# Reading a nanobody interface on triosephosphate isomerase

The starting design is a 118-residue nanobody modelled against triosephosphate isomerase, a glycolytic enzyme, from Bacillota. Every structure and outcome here comes from computation rather than laboratory measurement.

Target sequence: MRKSLIAGNWKMNMTRSETSEMLKNLLSITLSNDVEKIIFPPYTSIDRAVDILKSTDIQVGAQNLSEFSEGAYTGEISAKMLVDLKVTHVIVGHSERRRIFAEDDKKINSKVKMALEEGLKVILCLGEPQEIRDKQEQNTFVKEQLQKSLENVQINFEDLIIAYEPIWAIGTGNTCDPDVAEEMCKFIRNNIEELSDKNTANKMRILYGGSVKPDNIKEIMNKENIDGALVGGASLNSEDFSKIINFEVEI

Starting nanobody: QVQLVQSGGGLVQAGGSLRLSCAASVRLSRLLIIGWYRQAPGKQRELVADITVLGNTLYADSGKGRFTISRDNAKNTVYLQMNRLKPEDTAVYYCHALLSDIDGEGAWGQGTQVTVSS

The two are predicted to dock like this:
């Protein structure tokens, strides 16, 4: 059975002092030991977060990295720098980076390879935009994203996690039905089997990266092919995030 | 609360042009993505075009090559220039913005009727 994973993507939020306060409050709450937990603060808060969380089972990840190992790339952060900070995971290919910062599948593939080469675990984000959904081409689109993002990558369930982002539903009033999310996550798992083998596909964790709140996490986690969530805004609030982590508790 | 005020629709003959405007109550730099959707009677609302805060554009196939989205930061306004209009473009057009807030909440304009006569 795949272990559940709840990941909090803070995006461009939280100063160092806000990080300290949020994590202090989070650690005052009893959290499930059966759920893997990761937060993804901005670069400037990573060192503070690692220090606060070092004796806990909450891991710290980075929201991005450079596809280059080192050098004259002013402003970029390398995988080696993140490993030195004790970062365990990195998000690659998040919809905001694809859409706002124009990262394409080739750049994403390079980031995946660099992260894995340096010993980081990767959460690879993918999902179809509205115009693809309107044409009913989402399966072809997501299959191609997966293939191109993982071109020449040794697929290993221990260092690769997939997050499905229903981009077509974000901020539009179109809600992603959990059954629709399940269909897409199952499709992704089938494609992982094609790219690797049945054992790898059965063990790979696939996260839901759409809107996640305390009131919907149970239904999402009841789906066979959804192993967790990549949580946005609710992850900035210690009470909401704790309720999402504790989705199995009936309080 | 962000308000989006639309203008510029109306009736036009096939082959004609219209420009839609969407004025935001906040600076466009607070809007990650802003653009237009359209909805014909009895059909689902569909994306037409949008533009990111950094100027990257996306066009749906239905208007690609005929429609151009642009932004004027000084006026907090985004424009959709629609050329060579077809009767199939007849719809209510809605301006939509994805805000820069943590949850990625959206705001919708009031809608503008575009009618293309044959």
């Amino acid at each position: 059975m795949r272990k559940s994973l709840i990941a909090g993507n803070w995006k461009m939020n939280m100063t160092r002092s806000e990080t300290s306060e949020m994590l202090k409050n989070l650690l005052s709450i009893t959290l499930s030991n059966d759920v893997e937990k990761i937060i993804f603060p901005p670069y400037t808060s990573i060192d503070r977060a690692v220090d606060i969380l070092k004796s806990t089972d909450i891991q710290v990840g980075a929201q991005n990295l450079s596809e280059f190992s080192e050098g004259a790339y002013t402003g970029e952060i390398s995988a080696k720098m993140l490993v030195d900070l004790k970062v365990t995971h990195v998000i690659v290919g998040h919809s905001e980076r694809r859409r706002i910062f124009a990262e394409d599948d080739k750049k994403i593939n390079s980031k995946v390879k660099m992260a894995l080469e340096e010993g980081l675990k990767v959460i690879l984000c993918l999902g179809e935009p509205q115009e693809i959904r309107d044409k009913q081409e989402q399966n072809t689109f997501v299959k191609e994203q997966l293939q191109k993002s993982l071109e020449n990558v040794q697929i290993n369930f221990e260092d690769l996690i997939i997050a499905y982002e229903p981009i077509w539903a974000i901020g539009t009033g179109n809600t992603c039905d959990p059954d629709v999310a399940e269909e897409m996550c199952k499709f992704i798992r089938n494609n992982i089997e094609e790219l690797s083998d049945k054992n790898t596909a059965n063990k790979m964790r696939i996260l839901y990266g759409g809107s996640v709140k305390p009131d919907n996490i149970k239904e999402i986690m009841n789906k066979e092919n959804i192993d967790g969530a990549l949580v946005g805004g609710a992850s900035l609030n210690s009470e909401d995030f704790s309720k999402i982590i504790n989705f199995e508790v009936e309080i | 609360q962000v308000q989006l005020v639309q203008s510029g629709g109306g009736l036009v003959q096939a082959g004609g042009s219209l420009r839609l405007s969407c004025a935001a109550s906040v600076r466009l730099s607070r809007l990650l993505i802003i653009g237009w959707y359209r909805q014909a009677p009895g059909k689902q609302r569909e994306l037409v075009a949008d533009i990111t805060v950094l100027g990257n554009t996306l066009y749906a196939d239905s208007g690609k090559g005929r429609f151009t989205i642009s932004r004027d930061n000084a006026k907090n306004t985004v424009y959709l220039q629609m050329n060579r209009l077809k009767p199939e473009d007849t719809a209510v057009y809605y301006c939509h913005a994805l805000l820069s807030d943590i949850d990625g909440e959206g705001a919708w304009g009031q809608g503008t009727q575009v009618t293309v006569s044959s």

Numbering runs sequentially along each chain, without an antibody scheme. The nanobody's CDR1 and CDR2 gather around the target's helical R99 and I100, with binder D50 forming a salt bridge to R99. In CDR3, binder I102 rests against target K11, G233 and L236, while binder D103 pairs with target K213. Framework D61 adds a salt bridge to target K135.

All mutations are in the binder, and each mutant is built on and compared with the incumbent, the best design so far.

## 1. L58R and I102T

Problem: Is predicted binding gained or reduced with L58R and I102T?

Solution: Sharply reduced. In the incumbent, CDR2's L58 lies against target R99, so arginine could bring two positive charges together. Threonine also shrinks the greasy side chain at 102. The mutant has no reliable pose, so neither explanation can be checked.

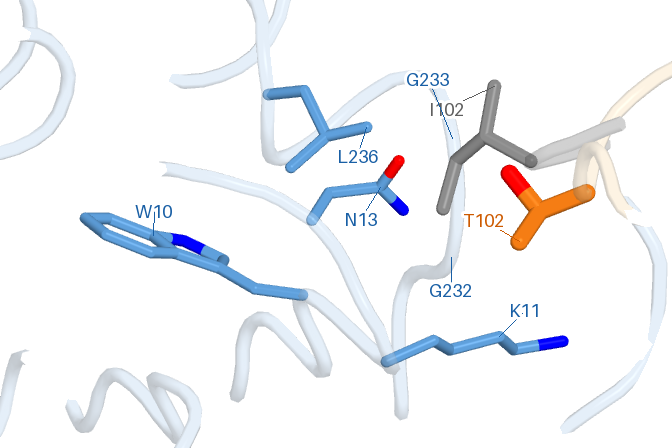
I102T near target K11, G233 and L236, with the old side chain gray, the new one orange and target residues blue. Only one of the repeated predictions is pictured each time, with dashes for its possible hydrogen bonds; the text goes by what most predictions agree on, which may be fewer bonds.

## 2. D50N and G106I

Problem: What is the predicted verdict on D50N and G106I?

Solution: Very unfavourable, with much weaker binding expected. Asparagine removes the charge that pairs D50 with target R99. Isoleucine adds bulk where CDR3's G106 only grazes target G171. Either could matter, and the model cannot place the mutant confidently.

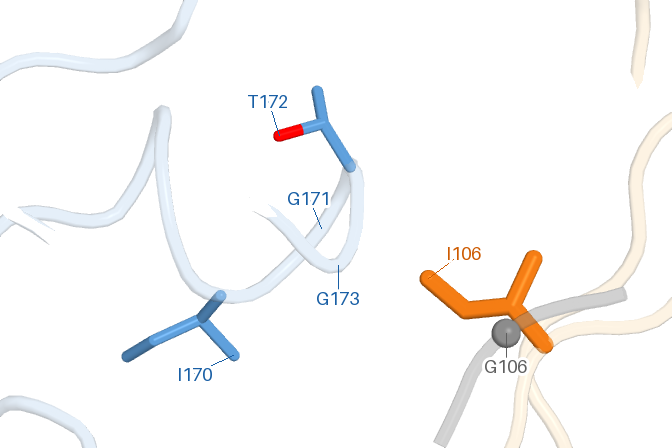
G106I beside target I170, G171 and T172.

## 3. I51D and G106S

Problem: Would the I51D, G106S mutant be expected to keep, gain or lose binding?

Solution: It is likely to lose binding. CDR2's I51 hardly meets target R99, so aspartate may disturb the nanobody's own packing. Even serine could restrict a loop that relies on glycine's flexibility. With the pose uncertain, both ideas remain inferences.

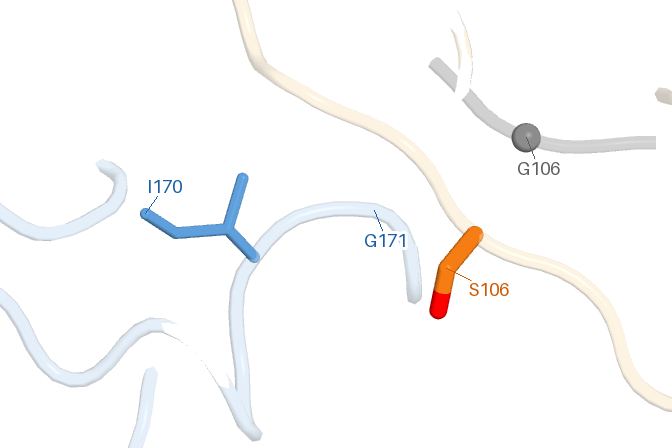
G106S beside target I170 and G171.

## 4. V53P and I102L

Problem: In what direction, if any, would V53P and I102L move predicted binding?

Solution: Steeply downward. V53 only brushes target I100, but proline could reshape CDR2. Leucine keeps position 102 hydrophobic while changing its shape against target K11, G233 and L236. No dependable pose emerges to separate the effects.

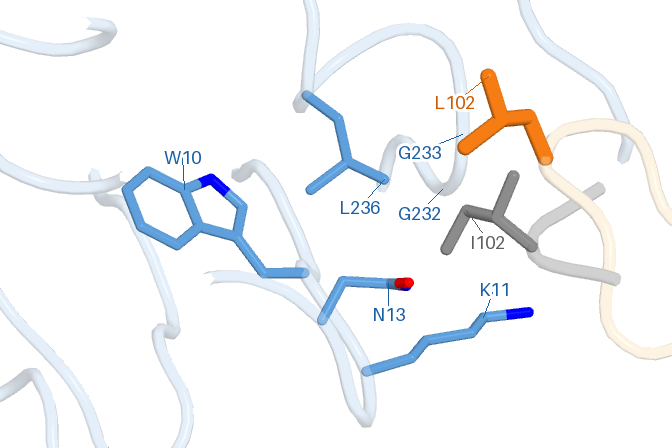
I102L among target K11, G233 and L236.

## 5. T52W and I102Q

Problem: Gain, loss or no change in predicted binding from T52W and I102Q?

Solution: A large loss. CDR2's small T52 nestles against target R99 and I100, where tryptophan may not fit. Glutamine replaces I102 with a longer, polar chain. The new contacts cannot be established.

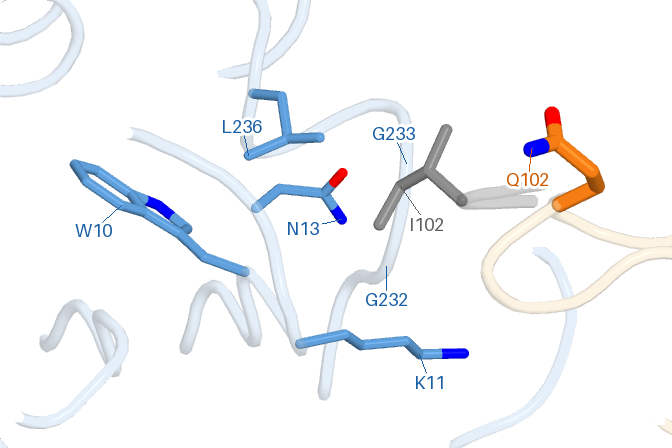
I102Q near target K11, G233 and L236, with the mutant laid onto the earlier design's pose.

## 6. L98G and G106Y

Problem: Should we expect L98G and G106Y to boost binding?

Solution: No, expect a decline. Both CDR3 residues lightly touch the target's loop around G171. Removing one side chain and adding a ring at the other position may alter CDR3's shape, but those faint contacts explain little, and the mutant's placement is unresolved.

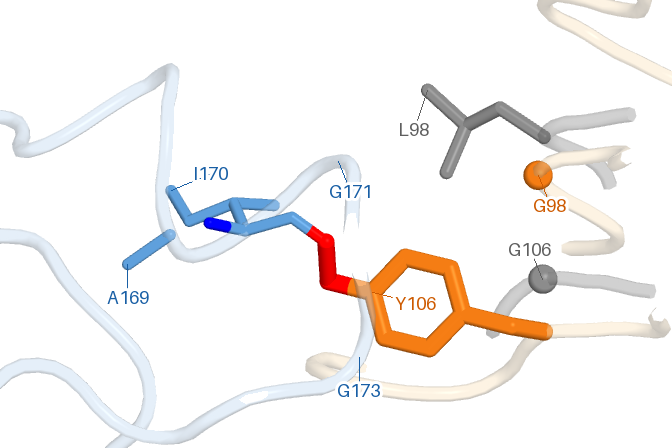
G106Y and L98G near target A169, I170 and G171.

## 7. T52L and D103N

Problem: Is modelled binding gained or reduced with T52L and D103N?

Solution: Greatly reduced. Leucine enlarges the residue tucked against target R99 and I100, while asparagine removes the charge behind D103's salt bridge to target K213. Lacking a trustworthy pose, we cannot apportion the loss.

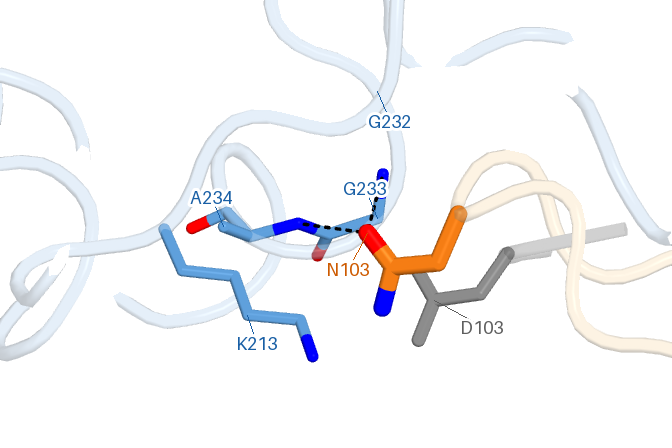
D103N near target K213 and G233.

## 8. I51M and G106L

Problem: What verdict does the prediction give on I51M and G106L?

Solution: Strongly unfavourable. Both original residues make only glancing contact, I51 with target R99 and G106 with target G171, and the mutant finds no convincing pose. Every replacement of G106 so far accompanies a decline, suggesting that glycine suits this loop, though each comes with another mutation.

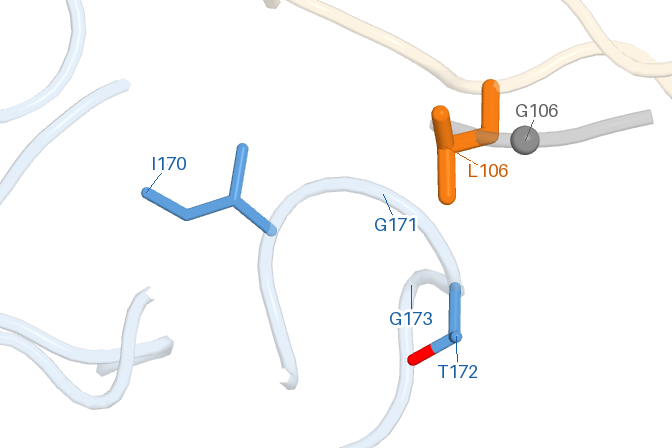
G106L beside target I170, G171 and T172.

## 9. L58F and I102V

Problem: Is the L58F, I102V mutant expected to keep, gain or lose binding?

Solution: A loss is likely. Phenylalanine puts a rigid ring where L58 meets target R99, and valine trims a carbon from I102 beside target G233 and L236. Both preserve hydrophobicity, so shape may matter, but the pose is too uncertain to tell.

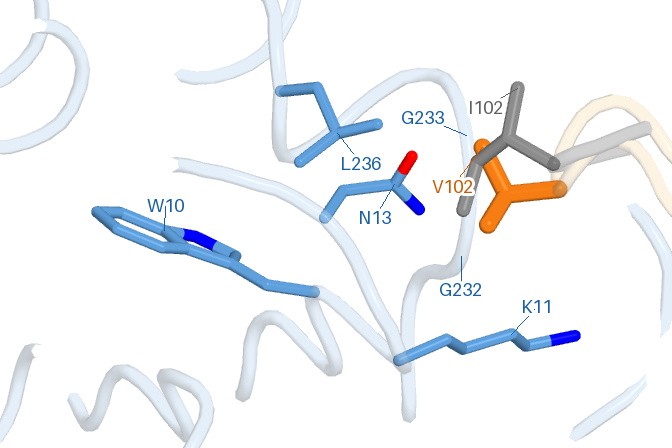
I102V among target K11, G233 and L236.

## 10. L98I and G104R

Problem: Which way, if at all, would L98I and G104R move predicted binding?

Solution: Strongly upward, making this mutant the incumbent. G104 merely skims target I170 and G171. R104 forms salt bridges with target E96 and E165, hydrogen-bonds to S95, packs against E96 and I170, and makes a backbone-to-backbone hydrogen bond with G171. The two acids plausibly outweigh repulsion from nearby target K11.

I98 touches target I170 and G171 as lightly as leucine does. Elsewhere, binder Y37 now packs on target Q130, and the backbones of binder L47 and I102 gain hydrogen bonds to target D134 and K11, respectively. The contacts point to arginine, although the two mutations are not separated.

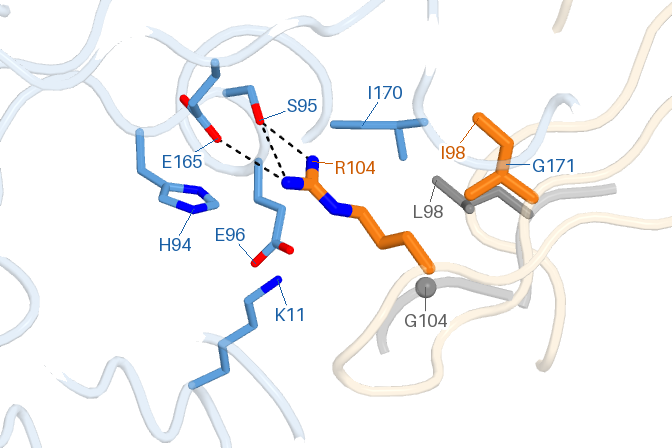
G104R and L98I with target K11, S95, E96, E165, I170 and G171.

## 11. S100A and I102T

Problem: Gain, loss or no change in modelled binding from S100A and I102T?

Solution: Gain, and both mutations join the incumbent. CDR3 position 100 has no consistent target contact as serine or alanine. I102 packs against target W10, K11, G232, G233 and L236. Threonine retains the G233 packing and the backbone hydrogen bond to K11, and adds a hydrogen bond to target N13.

That polar partner may repay the lost packing, though A100 could contribute indirectly. I102T also appears in the first mutant, which declines, so its companion mutation or the surrounding design seems to matter.

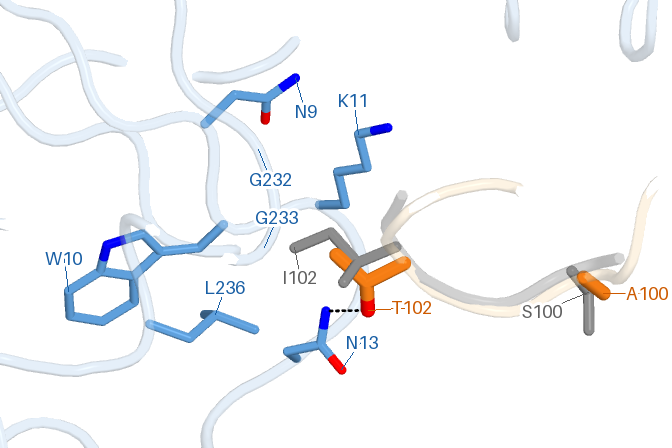
I102T and S100A with target K11, N13, G233 and L236.

## 12. I33V and D103T

Problem: Should we expect I33V and D103T to strengthen binding?

Solution: No, expect a steep decline. Valine shortens CDR1's I33, which leans on target R99. In this incumbent, D103 hydrogen-bonds to the backbone of target G233, and threonine lacks its carboxylate. Either change could be costly, but no credible pose shows which.

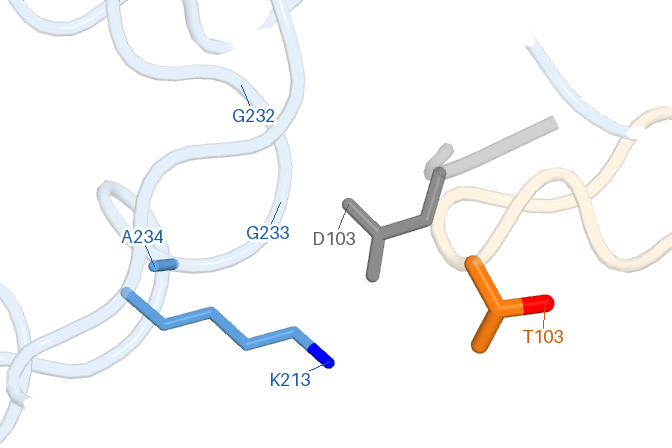
D103T near target K213, G232 and G233.

## 13. T102V and R104G

Problem: Is predicted binding gained or reduced with T102V and R104G?

Solution: Heavily reduced. Glycine gives up the salt bridges to target E96 and E165 and the hydrogen bond to S95, leaving a faint touch on G171. V102 keeps the backbone bond to target K11 and packs on K11, G232, G233 and L236, but has no hydroxyl for N13. Binder I98 also loses its packing on target I170. The missing polar contacts plausibly drive the loss.

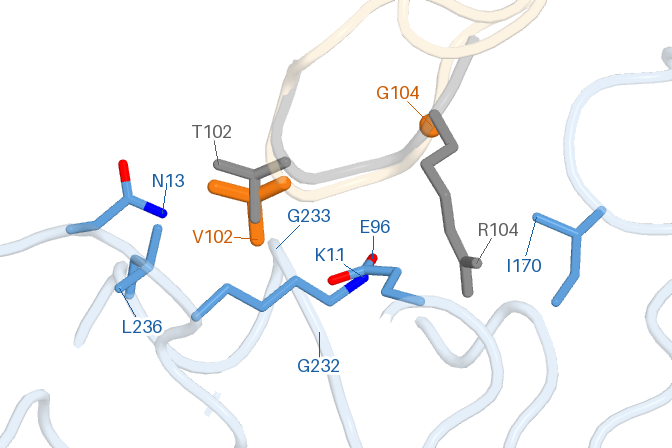
T102V and R104G with target K11, N13, E96, I170 and G233.

## 14. T52N and T102V

Problem: What is the computed verdict on T52N and T102V?

Solution: Very unfavourable. N52 keeps threonine's packing on target R99 and I100 and adds a hydrogen bond to R99's backbone, but binder N56 loses its backbone bond to R99. V102 again trades the target N13 bond for more packing, and binder I98 again loosens from target I170. Since R104 remains, arginine alone appears insufficient to protect the interface.

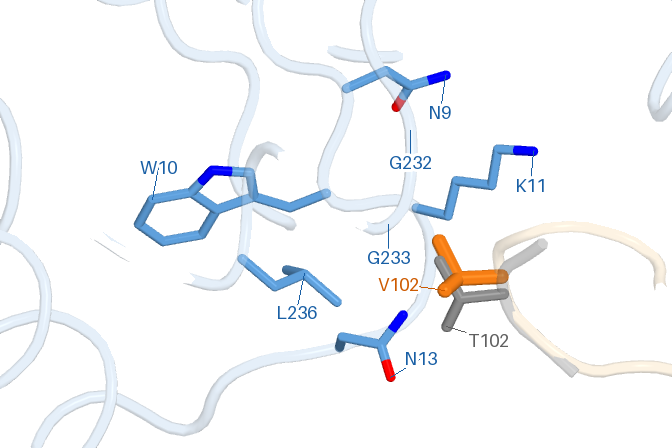
T102V among target K11, N13, G233 and L236.

## 15. T102Y and G106Q

Problem: Would the T102Y, G106Q mutant be expected to keep, gain or lose binding?

Solution: It is likely to lose a great deal. Y102 packs on target N13, G233 and L236 but forfeits threonine's hydrogen bonds to K11 and N13. Q106 goes beyond glycine's light touch, bonding to target I170's backbone and packing on G171 and T172. Meanwhile, binder Y37, L47 and N56 lose their respective links to target Q130, D134 and R99. The larger side chains may shift the whole nanobody.

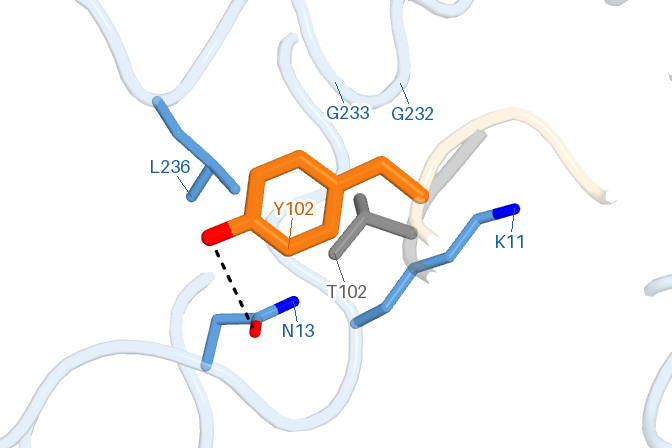
T102Y near target N13, G233 and L236.

## What this target wants

The best design is mutant 11, carrying L98I, S100A, I102T and G104R. Its interface is confidently modelled, and its predicted binding is far better than the start's.

Final nanobody: QVQLVQSGGGLVQAGGSLRLSCAASVRLSRLLIIGWYRQAPGKQRELVADITVLGNTLYADSGKGRFTISRDNAKNTVYLQMNRLKPEDTAVYYCHAILADTDREGAWGQGTQVTVSS

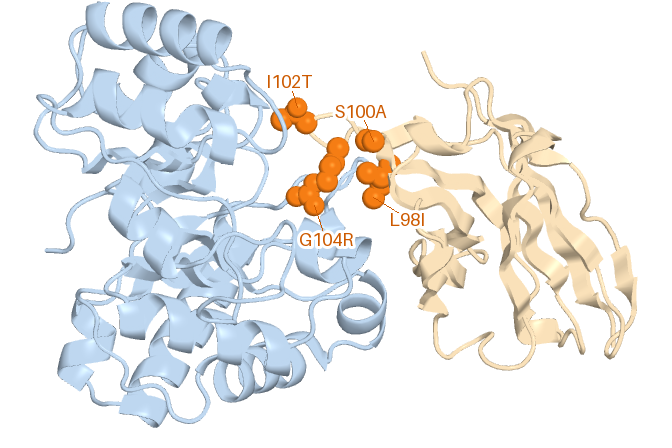
The final complex, with the target pale blue, the binder pale orange and side chains that differ from the start as orange spheres.

In CDR3, the predictions favor arginine at 104, reaching target E96 and E165, and alongside it a small hydroxyl-bearing threonine at 102 for target N13. They favor keeping aspartate at 103 by target G233, flexible glycine at 106, and hydrophobic I98 against target I170.

Around target R99, I100 and F101, they favor retaining the binder's acidic D50, compact T52, backbone-bonding N56 and hydrophobic L32, I33, L54 and L58. Framework Y37, L47 and D61 extend the interface to target Q130, D134 and K135.

The predictions discourage removing the charges at binder 50, 103 or 104, enlarging 52 or 106, and swapping T102 for valine or tyrosine. Because the mutations come in pairs, each preference is an inference, and a new local contact is best judged alongside whatever the rest of the interface loses.